A nanobody against a Planctomycetaceae thioredoxin

This site on the thiol reductase thioredoxin from a Planctomycetaceae bacterium posed a problem of mixed chemistry. Its helices and loops set nonpolar side chains, which favor burial, among charged ones, which need water or a partner. A nanobody had to accommodate both.

Target sequence: MNPADYFSHALSYQEFLDQHGNDGDRRKWQQVFEQTTLNQEQTSLLNGFTRELNVLVFAGAWCGDCVVQCPIFQRFADTTSTLNIRFIDRDTFPELKQELTICGGARVPQLLFFNEDMQYVGHYGDRTISKYRAMAETITGAACSIGMVTPGDSVHEQVIQDWLNEFERVQLICRTSPRLREKHND

Starting nanobody: QVQLVESGGGLVQPGGSLRLSCAASGFTLRSYFMSWVRQAPGEGFEWVSSIFGRGITLDGDSAKGRFTTSRDDAKNTLYLQMSNLQPEDTGVYYCATSFFSKGRNEYSSWGQGTQVTVSS

Predicted starting complex, target first:
């Protein structure tokens, strides 16, 4: 089954949590959502989006990476009506779970980006570059030069910006597409 | 090698306080979503609290208003400050994380646990 076909089976943020989360999961996702805020620059960028995006989020309500990241996606969706973000449970669809692997595992969250006509645009996850950089520094034991000034953003704040950068990239792919420009006469 | 070692449990009277510690080695705590979970005798695991990012904390129902989760990045140590303890808080307390996506309540790393007993 083509991953795009699963979008019709995907749930809203709250429906996903109600069907697949327990009380603890919903509390975690809610508390992260409440503590996830966008600055003015981030909000202005999202409000400048013009192409509709259909985003399928392959997720697990139980997963810590989803707890910290999926509320970001919903904060984006609350900011601009151009984002149609829907969530699908990793364990409900065995064929999709086999299709969506990263380095041999069905890791979550994974985002599949589709344009307004449900054509594939991009795929990103399970973690962003900032998270993997932080992990790599720790796991490899690599010394990191700190002859720099004090870091400004936490890893979580960097993760928010990393995701926004990916959403912007996908928006720009759609904005510069010759086919979509013709469709929209722009 | 990844290790998590809890300590600081003990016997306290109702209304008492304890501070639990979780010393981590083999990875940097601040880069991961860390959780305190507990297990009362004969029961399943209950999520108590979590911490990530710059110190963003998430509290379960049992923790709200009574427990404070914190992290010392220099010591790579996670803390749970418990106050106003009651008999229902009795159980084994674990710190835990997952490096990979797994199923519900399937953490990839656990400590050995520390016993908290609240009894008059």
């Amino acid at each position: 089954m083509n991953p795009a076909d699963y979008f019709s089976h995907a749930l809203s943020y709250q429906e996903f949590l109600d069907q697949h989360g327990n009380d603890g999961d919903r509390r975690k996702w809610q508390q992260v959502f409440e503590q996830t805020t966008l600055n003015q620059e981030q909000t202005s960028l999202l409000n400048g989006f013009t192409r509709e995006l259909n985003v399928l989020v392959f997720a697990g309500a139980w997963c810590g990476d989803c707890v910290v990241q999926c509320p970001i996606f919903q904060r984006f969706a609350d900011t601009t009506s151009t984002l149609n973000i829907r969530f699908i449970d990793r364990d409900t669809f065995p064929e999709l779970k086999q299709e969506l692997t990263i380095c041999g595992g069905a890791r979550v969250p994974q985002l599949l980006f589709f344009n307004e006509d449900m054509q594939y645009v991009g795929h990103y996850g399970d973690r962003t570059i900032s998270k993997y950089r932080a992990m790599a520094e720790t796991i490899t034991g690599a010394a990191c030069s700190i002859g720099m000034v004090t870091p400004g953003d936490s890893v979580h704040e960097q993760v928010i910006q990393d995701w926004l950068n990916e959403f912007e990239r996908v928006q720009l792919i759609c904005r510069t597409s010759p086919r979509l420009r013709e469709k929209h006469n722009d | 090698q990844v290790q998590l070692v809890e300590s600081g449990g003990g016997l306290v009277q109702p209304g008492g306080s304890l501070r639990l510690s979780c010393a981590a080695s083999g990875f940097t705590l601040r880069s991961y979503f860390m959780s305190w979970v507990r297990q009362a005798p004969g029961e399943g695991f209950e999520w108590v609290s979590s911490i990530f990012g710059r110190g963003i904390t998430l509290d379960g129902d049992s923790a709200k208003g009574r427990f404070t989760t914190s992290r010392d990045d220099a010591k790579n140590t996670l803390y749970l400050q418990m106050s106003n303890l009651q008999p229902e808080d009795t159980g084994v307390y674990y710190c835990a994380t997952s490096f990979f996506s797994k199923g519900r309540n399937e953490y990839s790393s656990w400590g050995q646990g520390t016993q908290v007993t609240v009894s008059s």

Residues are numbered sequentially along each chain, without an antibody scheme. All structures and outcomes were computed, and none was confirmed by experiment.

Round 1. L58Y with R104K was predicted to destabilize the complex severely. Binder Leu58, in CDR2, had rested against target Lys28, Gln31 and Val32. Binder Arg104, in CDR3, had paired with target Asp25, touched Trp62 and hydrogen-bonded to the His20 backbone. The mutant could not be placed reliably, leaving the cause unresolved.

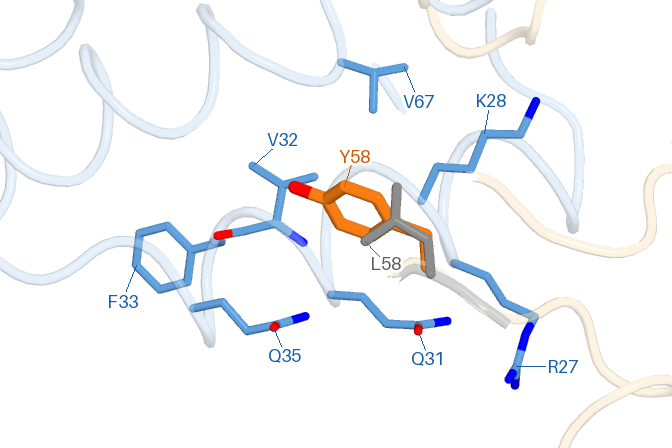
L58Y laid onto the earlier pose near target Lys28, Gln31 and Val32, with the old side chain gray, the new one orange and target residues blue. Only one of the repeated predictions is pictured each time, with dashes for its possible hydrogen bonds; the text counts only contacts that most of the models share.

Round 2. The K102E, G103S mutant was expected to bind more avidly than the starting design. Binder Glu102 kept a backbone hydrogen bond to target Arg90, met Gly105 and formed a salt bridge with Arg107, plausibly a better neighbor for an acid than for lysine. Binder Ser103 made little contact. Binder Glu106 gained target Lys28 as a partner, while binder Arg104 traded target Asp25 for Asp91. This became the current lead.

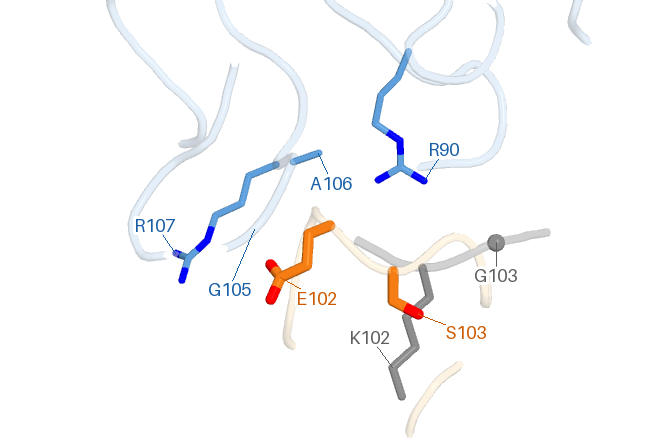
K102E and G103S near target Arg90, Gly105 and Arg107, with the old binder laid onto the new pose.

Round 3. D59F with R104I probably left the nanobody binding less tightly than the current lead. In CDR2, binder Phe59 kept the backbone hydrogen bond to target Arg27 but lost the one to Gln31. Binder Ile104, uncharged, held neither target Asp91 nor Trp62. The nanobody shifted, gaining contacts with target Val155 while leaving Gly64 and Val67.

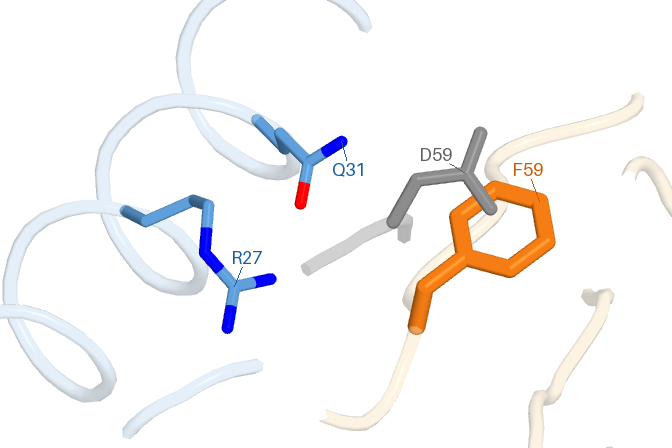
D59F beside target Arg27 and Gln31.

Round 4. E102K with R104K gave what was likely a far poorer binder. Neither lysine held a steady contact, so the salt bridges to target Arg107 and Asp91 disappeared, and the nanobody shifted. Repulsion between binder Lys102 and target Arg107 may have contributed.

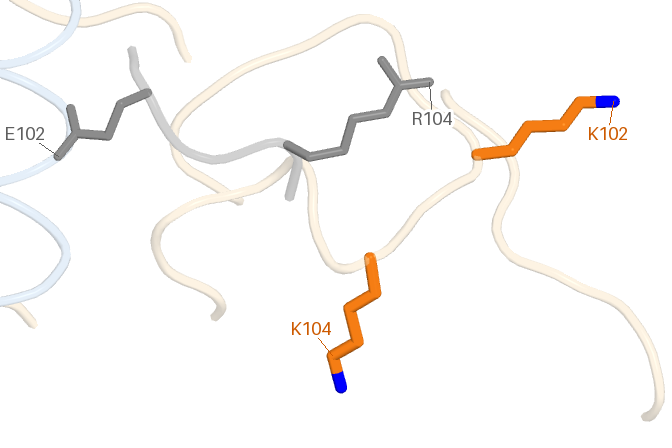
E102K and R104K, with the old binder laid onto the new pose and no target residue close enough to draw.

Round 5. F33Y with I56E stabilized the modelled complex. In CDR1, binder Tyr33 covered target Gly64, Val67 and Val68, as phenylalanine had. In CDR2, binder Ile56 had leaned on target Gln35 and His156, whereas Glu56 only grazed Gln35. Binder Glu102 lost its bond to target Arg90. These contacts did not explain the gain, but both mutations were carried into the new current lead.

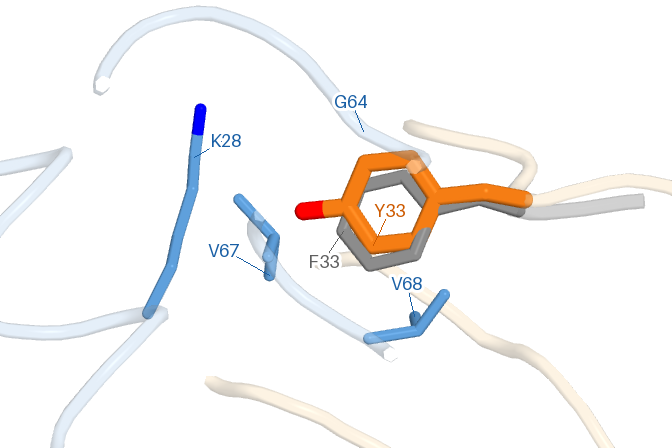
F33Y beside target Lys28, Gly64, Val67 and Val68.

Round 6. The L58F, R104E mutant was expected to bind far less avidly than the current lead. No dependable arrangement emerged. A rigid ring may have fitted poorly against the target helix at Val32, or binder Glu104 may have been repelled by target Asp91, the arginine's former partner.

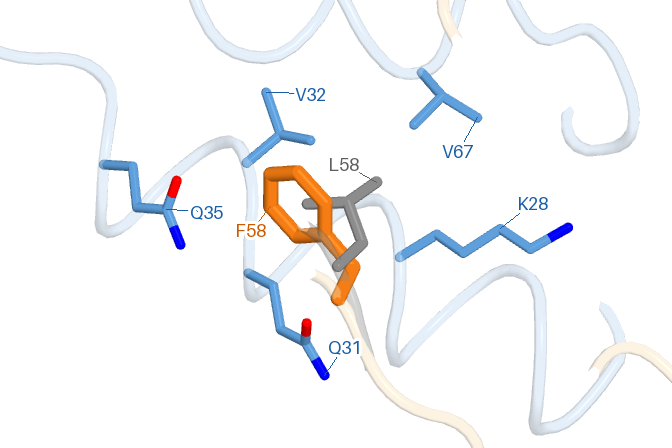
L58F near target Lys28, Gln31 and Val32.

Round 7. L58E with N105I probably weakened binding greatly. The model again found no trustworthy placement. Binder Asn105, in CDR3, had only brushed target Trp62, whereas binder Leu58 had been well seated. Putting a charge against target Val32 was therefore a plausible cause, though untested alone.

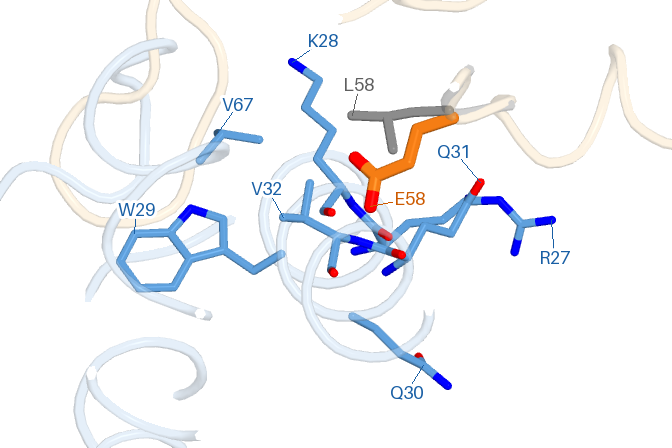
L58E laid onto the earlier pose near target Lys28, Gln31 and Val32.

Round 8. Y33L with E102D was likely on par with the current lead, which was retained. Of the tyrosine's partners, binder Leu33 kept only target Val67. The shorter binder Asp102 lost the salt bridge to target Arg107 but still lay against Gly105, Ala106 and Arg107, and its backbone bonded to Arg90. Binder Tyr107 gained a hydrogen bond to target Lys28, so gains may have offset losses.

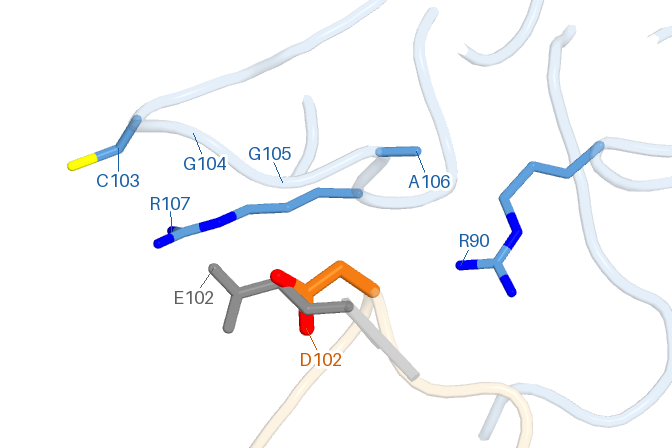
E102D beside target Arg90, Gly105, Ala106 and Arg107.

Round 9. D59F with R104V was predicted to destabilize the complex greatly. The nanobody settled in a different orientation, with neither new residue steadily engaged. Binder position 59 lost its bonds to target Arg27 and Gln31, and valine could not replace arginine's pairing with target Asp91.

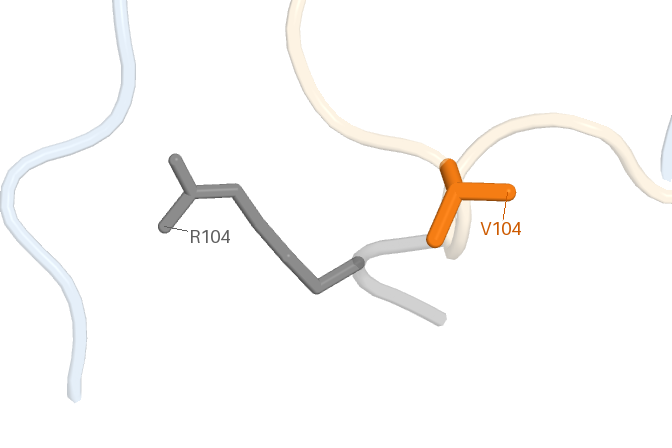
R104V, with the old binder laid onto the new pose and no target residue within drawing range.

Round 10. The T57I, S103K mutant was expected to bind less avidly. Binder Ile57, in CDR2, preserved the backbone hydrogen bond to target Gln35, and binder Lys103 stayed peripheral. However, binder Phe100, in CDR3, came away from target Arg107, Arg127 and Met135, suggesting an indirect disturbance of that loop.

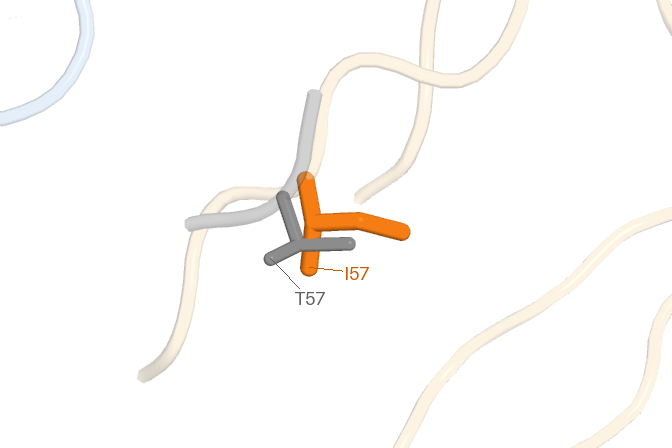
T57I, with no target residue close enough to draw.

Round 11. L58Y with R104K, now made on the current lead, probably left binding much weaker. Binder Tyr58 touched target Gln31, Val32 and Gln35 but no longer Lys28, while binder Lys104 kept both Trp62 and Asp91. Binder Ser101 gained contacts, but Phe100 lost target Arg107, Arg127 and Met135. Preserving the charge pair at binder position 104 was apparently not enough.

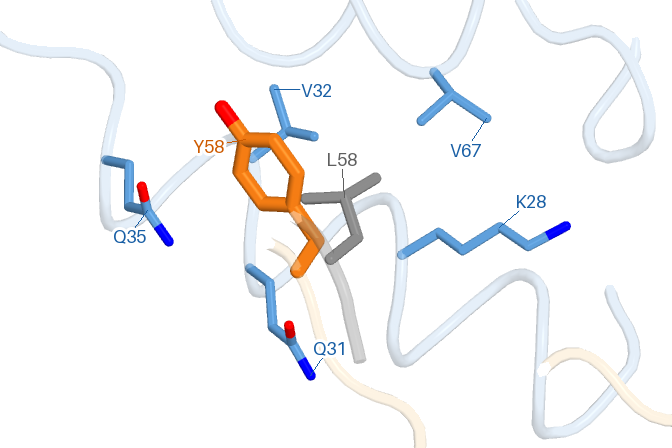
L58Y beside target Lys28, Gln31, Val32 and Gln35.

Round 12. R30K with S103D likely matched the current lead and was not kept. Binder position 30, in CDR1, had no lasting target contact with either side chain. Binder Asp103, like serine, only skimmed target Trp62 and Arg90, so there was presumably little to gain or lose.

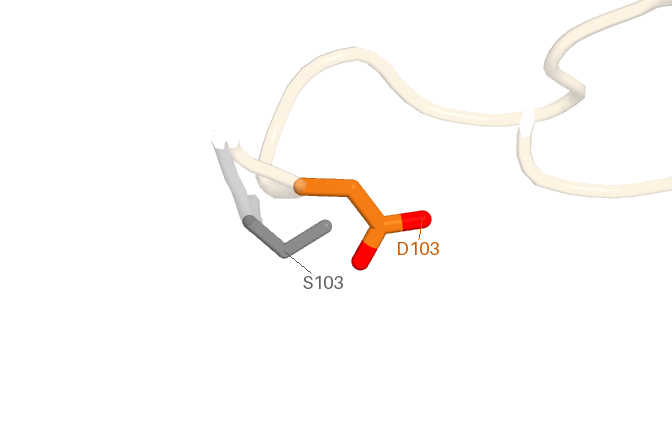
S103D, with no target residue near enough to show.

Round 13. L58M with S103Y strongly destabilized the predicted complex. Its geometry was too uncertain to read contacts from. Methionine is nonpolar but may have lacked the branched shape that seated binder Leu58 against target Val32. The bulky binder Tyr103 could equally have disturbed CDR3.

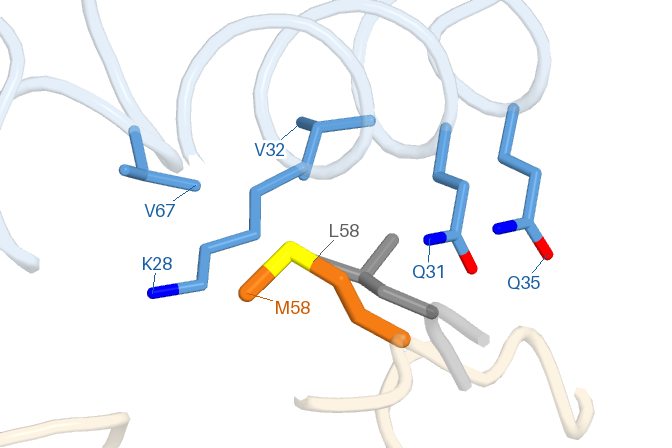
L58M near target Lys28, Gln31 and Val32.

Round 14. The D59S, S103D mutant was expected to bind about as well as the current lead, which stayed in place. Binder Ser59 kept the backbone hydrogen bond to target Gln31 but lost the one to Arg27, and binder Asp103 remained marginal. Because position 59 bonded through its main chain, its charge may have mattered little.

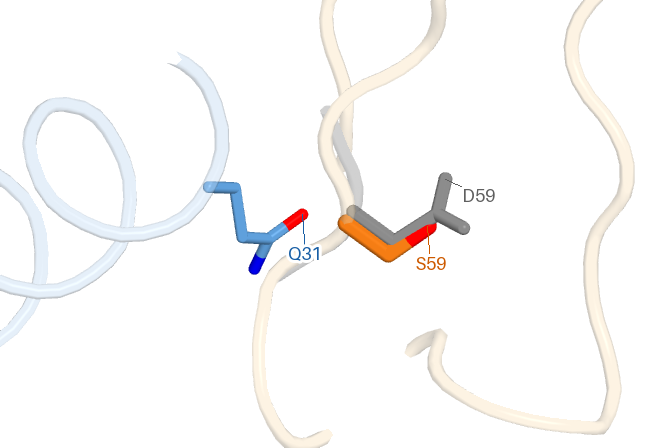
D59S beside target Gln31.

Round 15. R30K with Y107W probably loosened binding. Binder Lys30 stayed unengaged, and binder Trp107, in CDR3, had only the faint contact with target Lys28 that tyrosine had. R30K had been tolerated in round 12, which cast suspicion on the larger ring, but the contacts offered no explanation.

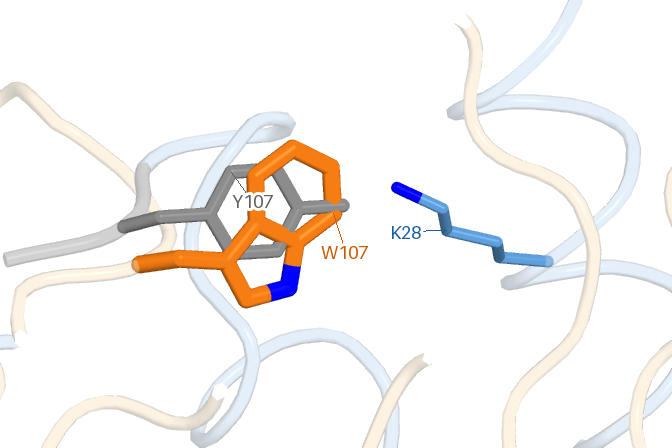
Y107W beside target Lys28.

Round 16. F100H with R104L made a likely far poorer binder. Binder Phe100 had nestled among target Arg107, Arg127, Tyr132 and Met135, whereas the smaller, more polar histidine only brushed Arg127. Binder Leu104 lost target Trp62 and Asp91, and the nanobody adopted a different orientation. Either loss could have been responsible.

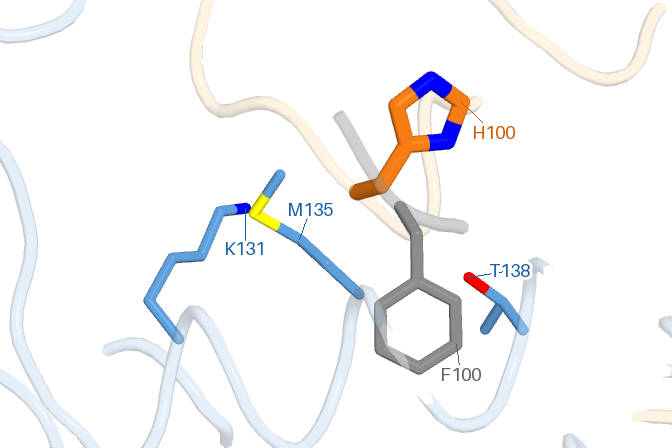
F100H near target Lys131, Met135 and Thr138, with the old binder laid onto the new pose.

The best design overall was the lead from round 5, carrying F33Y, I56E, K102E and G103S. It was predicted to bind far better than the starting nanobody, with a confidently modelled interface.

Final nanobody: QVQLVESGGGLVQPGGSLRLSCAASGFTLRSYYMSWVRQAPGEGFEWVSSIFGRGETLDGDSAKGRFTTSRDDAKNTLYLQMSNLQPEDTGVYYCATSFFSESRNEYSSWGQGTQVTVSS

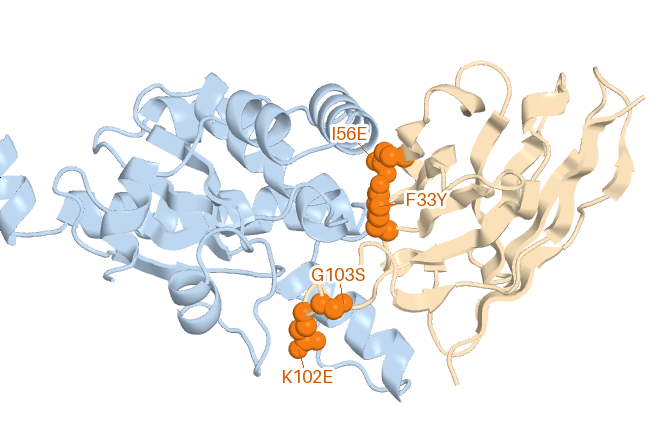
The final complex, with the target pale blue, the binder pale orange and side chains that differ from the start as orange spheres.

The predictions favored a nonpolar center flanked by matched charges, although paired mutations made each position's role an inference. The preferred design had leucine at binder position 58 against the target helix at Val32, and phenylalanine at 100 between target Arg127 and Met135. Binder Tyr33 covered target Val67 and Val68, though leucine was tolerated alongside E102D. The favored charges were an acid at binder position 102 near target Arg107, and arginine at 104 beside target Trp62 and Asp91. Binder Phe52, against target Val32, Val68 and His156, also supported the interface but was never varied. Neither were the salt-bridging binder residues Arg54, Asp61 and Glu106, which faced target Glu157, Arg27 and Lys28, respectively.

The predictions argued against replacing binder Leu58 or Arg104, even conservatively, since every such variant fared worse. They also favored small polar residues over bulky ones at binder positions 59 and 103, and counseled caution with any change that pulled binder Phe100 off the target.